Client: The target is a bleomycin resistance protein from Bacteroidota.

Target sequence: MLTSVVPKLPFINKQETVNFYVNQLGFTLRSDYGDYLIMDKDGVELHFFSFPTIVPAKSDFMIYVRVDSDIESLFEKCRQGSSAVKIISRLESKPWGQKEFAIADPNGTCLTFGEAYS

Starting binder: GDDDDDDEESMVAKHERAEAARQAQFERHVEEFLAAGFDVEEVLSLPEEEQKRKVLAFREEHFPGVAEDMALAILKRLEELQ

Folding the sequences together gives this model.
């Protein structure tokens, strides 16, 4: 029985990455091992590894995060955050039954958030 | 400018390509429901709650791998196409 999946994501600058996930997205920094970080929010766990040579504009890292409710509030927090939050797609209802938006973290990881239509 | 040494797709373009694939899969599901015999005219003649029950029953019988919210989205698209 599989129990969960934990994305492993790159970071260039630790303080910038922690600020993005903790202060913009409301994650908790659980562990800081220097070149490896563990953060979680609402049972979603992410790992981060140091990758100083990644080129953010060309990153292949992307995750889809399911949201159970109130994706509008989550989007507003991202929109009202610092200018460092890059909005790739604004919140929209998609034909495939999800209301979605997408942002890039400072390392070029694409995070898409989706909530099923009510 | 054009740079022949840099063929790597941008992160934004990769996101857009993934979204286009998702859209194409949705359109395929719509066609699959029709091809499997989903009776759009009969279902749309029913009250909305009964329409939802019919499409979810059709999904369960013919396409149990399709999520329920996707089946409801398919119903909405089929209504728009009428």

Consultant: All structures and binding effects here are computed predictions, not experimental findings.

Client: In the binder's first helix, Met11 makes a backbone hydrogen bond with target Ala57 and also touches Ile88, Ala104, Gly108 and Cys110. Binder Phe26 rests on target Pro95 and Trp96. Would M11Y with F26Y hurt binding?

Consultant: Yes, it's predicted to hurt, so the starting design remains our reference, the best so far. Tyr11 trades target Cys110 for Pro56, and Tyr26 hydrogen-bonds to target Pro95's backbone, but binder Arg22 loses its salt bridge to target Glu100. The added bulk may shift the helix, though either replacement could be responsible.

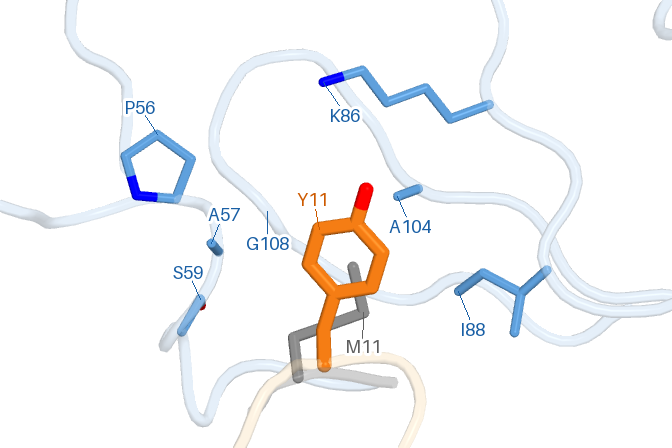
M11Y near target Pro56, Ala57 and Ile88, with the old side chain gray, the new one orange and target residues blue. These views use one predicted model apiece and draw its polar contacts as dashes; the text goes by what most predictions agree on, which may be fewer bonds.

Client: Binder Gln23, in the first helix, touches target Trp96, while binder Asp69, in the fourth, hydrogen-bonds to target Gln98. Is the Q23L, D69Y mutant worth synthesizing for tighter binding?

Consultant: Yes, likely so: it is predicted to bind better and becomes the reference. Leu23 covers target Pro95 as well as Trp96, and Tyr69 exchanges the hydrogen bond for packing against target Gly97, Gln98 and Ala116. Together they probably bury more surface around the tryptophan.

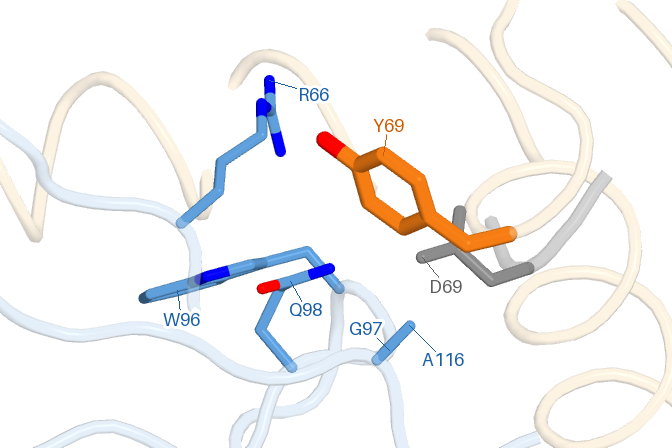
D69Y beside target Trp96, Gly97, Gln98 and Ala116.

Client: Next come M11I, E61K and M70E. Binder Met11 reaches from target Ala57 to Cys110, binder Glu61 in the third helix has no lasting contact, and binder Met70 in the fourth lies against target Trp96. Is this mutant the better binder?

Consultant: Yes, predicted better, and all three replacements carry forward. Ile11 keeps the backbone bond and settles against the target's Ala57, Lys58 and Ser59 loop, while binder Lys14 gains a hydrogen bond to that serine's backbone. Glu70 only grazes target Trp96, and Lys61 stays off the interface. A closer fit to the loop may explain the gain, but no replacement is isolated.

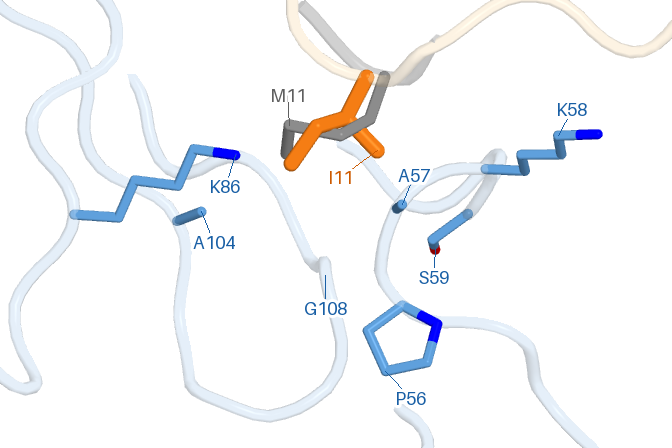
M11I beside target Ala57, Lys58 and Ser59.

Client: Binder Phe26 touches target Pro95 and Trp96, and binder Ala73, in the fourth helix, meets the same tryptophan. Tell me whether F26L with A73Q leaves binding better or worse than the reference.

Consultant: Far worse, by prediction. The mutant cannot be placed reliably on the target, so there are no contacts to interpret. Losing an aromatic ring while enlarging the alanine might spoil the fit around target Trp96.

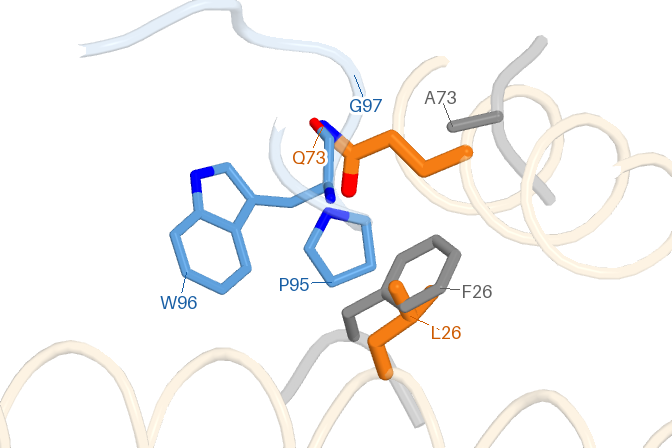
A73Q and F26L with target Pro95, Trp96 and Gly97.

Client: Binder Ile11 lies along the target's Ala57 loop. In the same helix, binder Glu19 forms a salt bridge with target Lys94, touches Trp96 and sits near the like-charged Glu100. Would I11F with E19Q hurt?

Consultant: Yes, it's expected to weaken binding. Phe11 keeps the backbone bond but leaves target Lys58 and Ser59 for Pro56, Ile88, Ala104 and Gly108. Gln19 swaps the salt bridge for a hydrogen bond to target Glu100. Binder Val12 and His15 gain contacts too, apparently not enough to offset those losses.

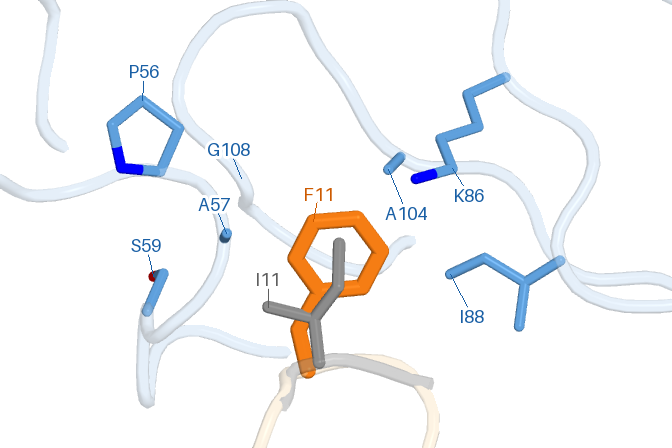
I11F among target Pro56, Ala57, Ile88 and Ala104.

Client: In the first helix, binder His15 rests against target Ile88 and Cys110. Binder Glu70 skims target Trp96, which binder Ala73 touches. Is the H15Y, E70W, A73Y mutant worth making?

Consultant: No, it is predicted to bind far worse, and no trustworthy bound arrangement emerges. These larger rings may overcrowd the interface, but their effects can't be separated.

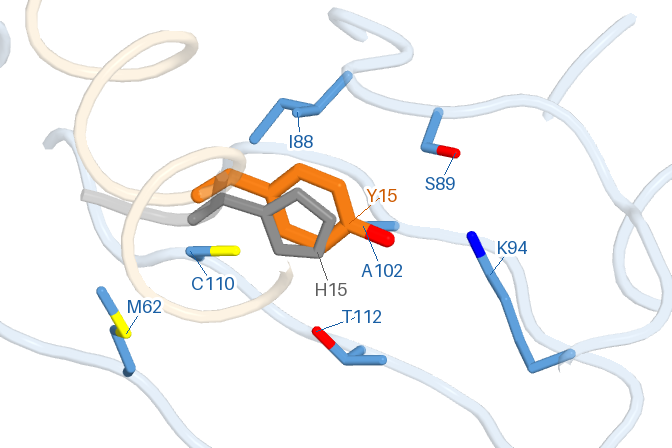
H15Y with target Ile88, Ser89, Ala102 and Cys110.

Client: Binder Ala18, in the first helix, just brushes target Met62, and binder Ala73 sits against target Trp96. Is the A18V, A73L mutant predicted to be better?

Consultant: No, predicted far worse. Val18 contacts target Met62 and Leu73 still meets target Trp96, yet binder Ile11 loses its backbone bond and its contacts with target Lys58 and Ser59. The larger side chains plausibly act as wedges, moving the binder off that loop.

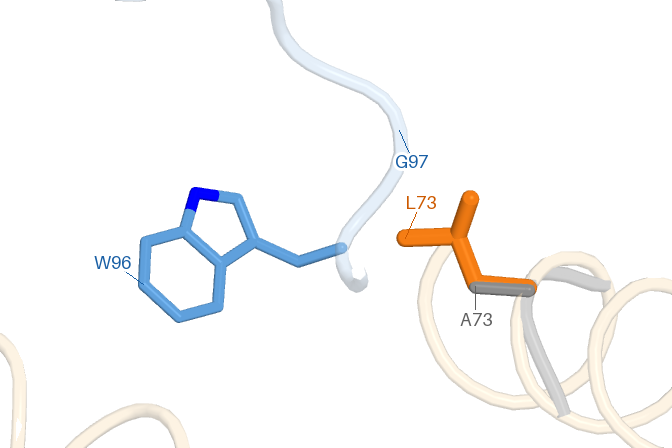
A73L near target Trp96 and Gly97, with the old binder laid onto the new pose.

Client: Binder Glu19 pairs with target Lys94, and both it and binder Arg22, a helical turn along, touch target Trp96. Does E19V with R22E leave binding better or worse?

Consultant: Worse, in the prediction. Val19 hardly reaches target Lys94 or Trp96. Glu22 keeps the tryptophan contact but puts a negative charge near target Glu100. That repulsion is a plausible cost, despite binder His15 gaining contact with target Ala102.

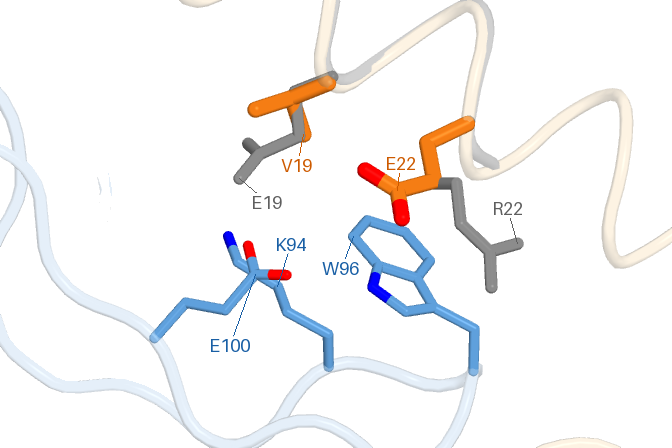
E19V and R22E with target Lys94, Trp96 and Glu100.

Client: Binder Lys14, in the first helix, hydrogen-bonds to the backbone of target Lys58 and Ser59 and forms a salt bridge with Asp60. Binder Arg22 leans on target Trp96. Would K14R with R22L hurt?

Consultant: Yes, it's predicted to hurt. Leu22 still touches target Trp96 and Arg14 keeps the salt bridge, but the bond to target Lys58 goes. Binder Ile11 also loses its hold on target Ala57 and Lys58. Arginine's broader tip may suit this loop less well despite carrying the same charge.

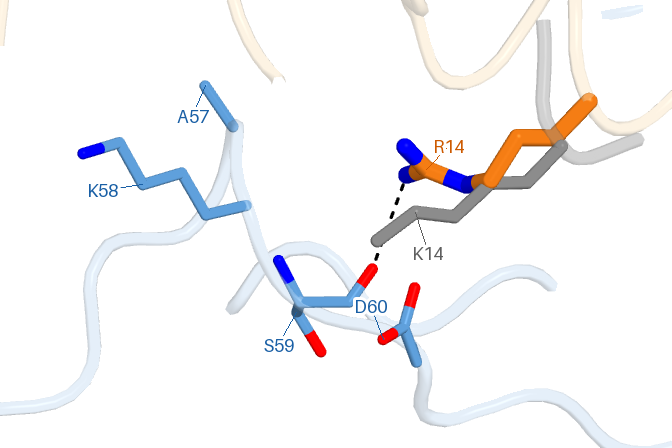
K14R beside target Lys58, Ser59 and Asp60.

Client: Binder Glu9, in the loop before the first helix, grazes target Ala57 and Lys58. Binder Val12, within that helix, scarcely reaches target Ile88. Is the E9D, V12E mutant worth synthesizing?

Consultant: Yes, likely worth it: predicted binding improves, making this the reference. Asp9 lies against target Lys58, and Glu12 forms a salt bridge with target Lys86. Acidic side chains probably complement these lysines, though the credit belongs to the pair.

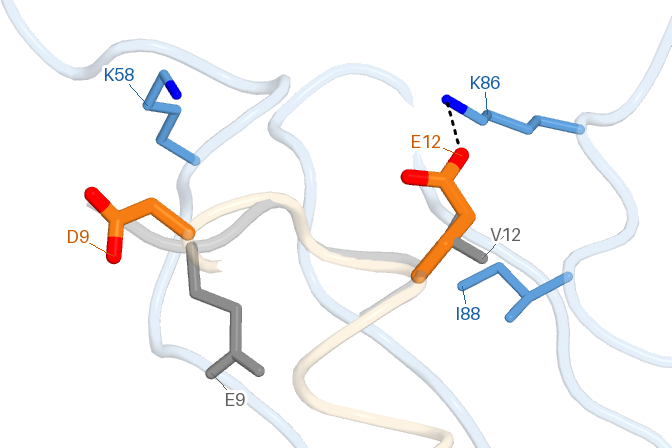
E9D and V12E with target Lys58, Lys86 and Ile88.

Client: Binder Leu46, in a loop, and Glu79, in the fourth helix, make no lasting target contact. Is the L46Y, E79K mutant the better binder?

Consultant: No, predicted comparable, so the reference stays. Neither new side chain engages the target, which probably explains it.

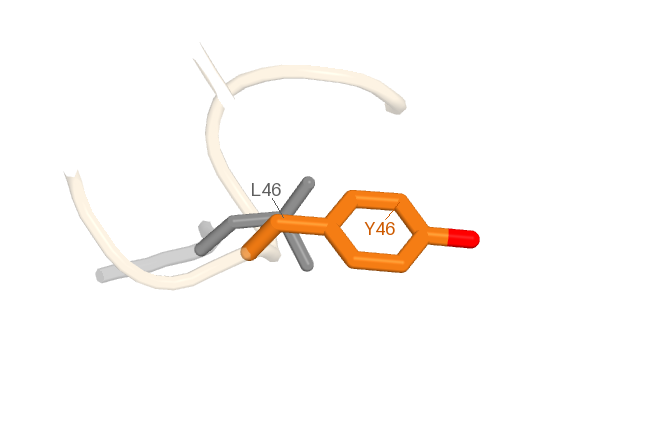
L46Y, with no target residue close enough to draw.

Client: Binder Asp6, in the opening loop, has no persistent contact, while binder Glu19 meets target Lys94 and Trp96 near Glu100. Tell me whether D6V with E19V leaves binding better or worse.

Consultant: Neither; predicted binding is about equal, and the reference stands. Val6 stays free, Val19 gives up the salt bridge, and binder Leu72 picks up target Ser118. Losing attraction to target Lys94 may be balanced by losing repulsion from Glu100.

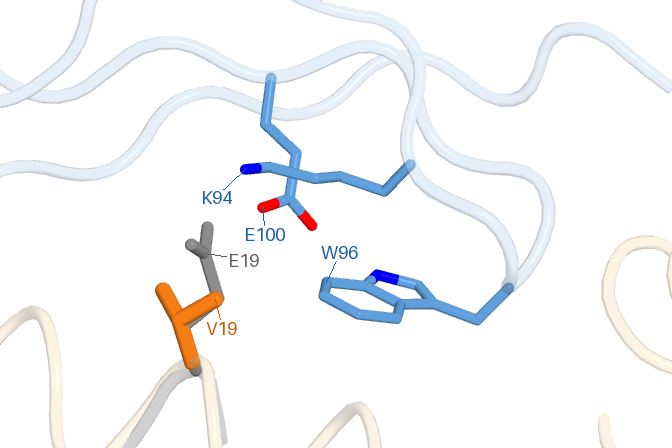
E19V with target Lys94, Trp96 and Glu100.

Client: Would E19V, again replacing the partner of target Lys94, hurt alongside E41A? Binder Glu41, in the second helix, is off the interface.

Consultant: No, the prediction shows no real effect, and neither is kept. Ala41 makes no lasting contact, and Val19 only skims target Lys94 and Trp96. Binder Glu19 thus looks dispensable, which suggests R22E is the main liability in the earlier E19V, R22E mutant, although that has a different reference.

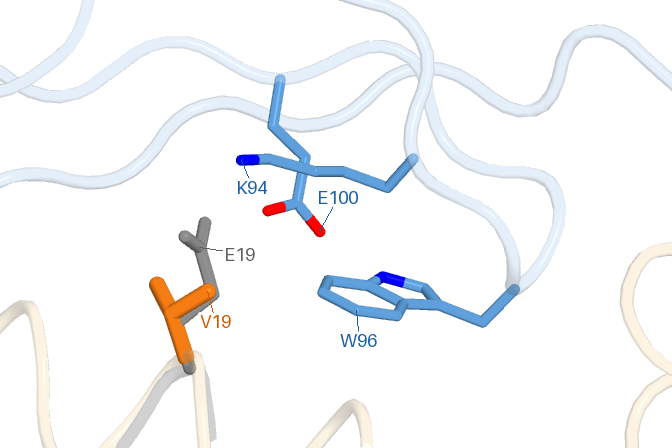
E19V near target Lys94, Trp96 and Glu100.

Client: Binder Arg22 touches target Trp96, and binder Leu23 covers target Pro95 and Trp96. Is the R22Y, L23V mutant worth making for tighter binding?

Consultant: No, it is expected to bind far worse. Both new residues touch target Trp96, but the shorter Val23 misses target Pro95. Binder Tyr69 also leaves target Trp96 and Gly97 to hydrogen-bond with Arg66. The pair seems to disturb how both helices enclose the tryptophan.

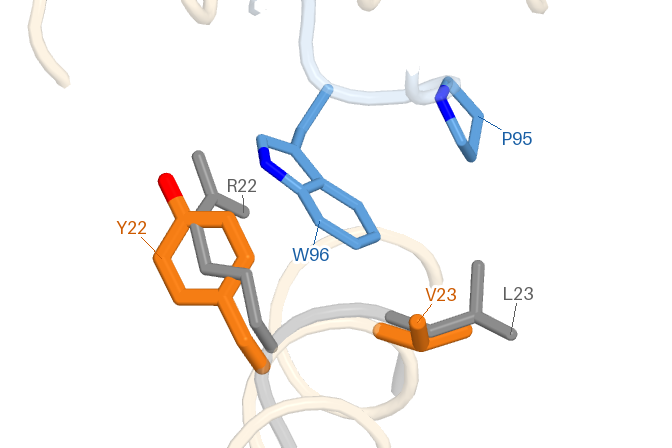
L23V and R22Y with target Pro95 and Trp96.

Client: Binder Ile11 has its backbone bond to target Ala57 and now touches Lys86 as well as Lys58 and Ser59. Binder Arg22 rests on target Trp96. Is the I11P, R22K mutant predicted to be better?

Consultant: No, predicted worse. Lys22 retains the tryptophan contact, and binder Glu12 and Lys14 gain some packing. Pro11, however, touches only target Ala57 and Gly108, without the backbone bond. Proline has no amide hydrogen to donate, which may explain the loss.

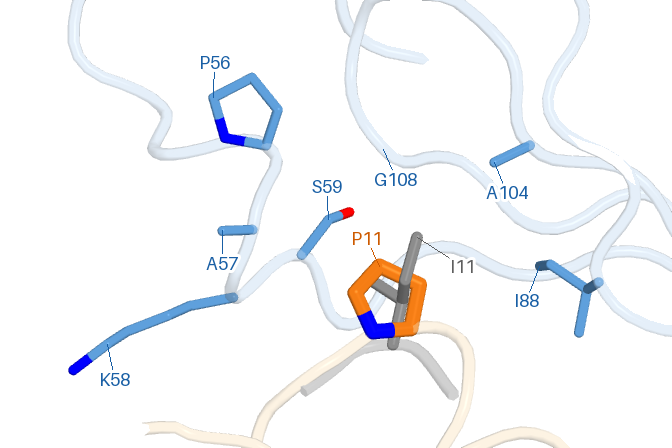
I11P near target Ala57, Lys58, Ser59 and Gly108.

Client: Binder Asp6 has no lasting contact, and binder Lys14 bonds to target Lys58, Ser59 and Asp60. Does D6E with K14R leave binding better or worse?

Consultant: Worse, as modelled. Glu6 stays off the target. Arg14 keeps target Ser59 and Asp60 but again loses Lys58. Binder Ile11 gains target Cys110 while losing its backbone bond and its contacts with target Lys58 and Ser59. Similar losses in both K14R mutants point to arginine as the likely cause.

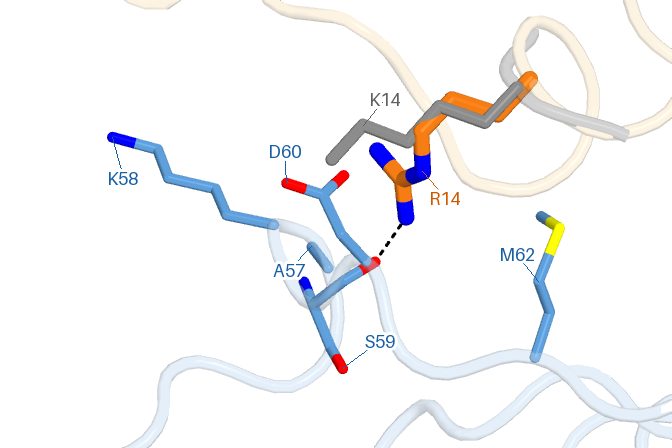
K14R with target Ala57, Lys58, Ser59 and Asp60.

Client: Which design is best overall?

Consultant: The one carrying E9D, M11I, V12E, Q23L, E61K, D69Y and M70E. It is predicted to bind far better than the start, with a confidently modelled interface.

Final binder: GDDDDDDEDSIEAKHERAEAARLAQFERHVEEFLAAGFDVEEVLSLPEEEQKRKVLAFREKHFPGVAEYEALAILKRLEELQ

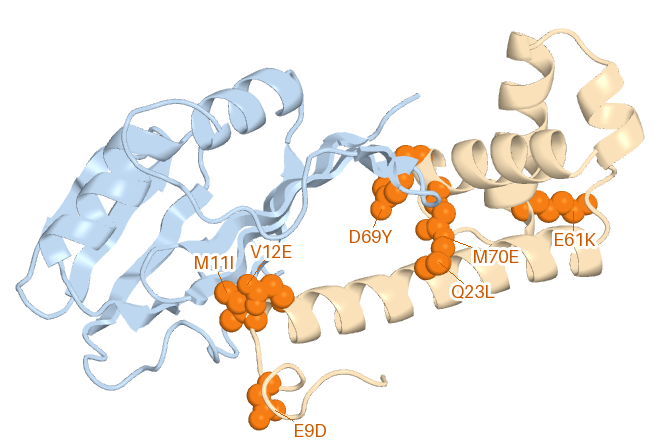
The final complex, with the target pale blue, the binder pale orange and side chains that differ from the start as orange spheres.

Client: What does this target want from a binder?

Consultant: The predictions favor holding two patches at once. At the target's Ala57 to Asp60 loop, they favor binder Ile11 with its backbone hydrogen bond, and binder Lys14 for the loop's backbone and acidic side chain. Nearby, acidic residues at binder positions 9 and 12 meet target Lys58 and Lys86, while binder His15 rests on target Ile88 and Cys110.

Around target Pro95 and Trp96, they favor a hydrophobic and aromatic wrap from binder Leu23, Phe26 and Tyr69, completed by Arg22 and a small Ala73. Binder position 19 tolerates valine.

They argue against aromatics or proline at binder position 11, arginine at 14, negative charge at 22, smaller side chains at 23 or 26, and bulk at 73, though each warning rests on combined replacements. A new contact at one patch is not expected to help if it loosens the other.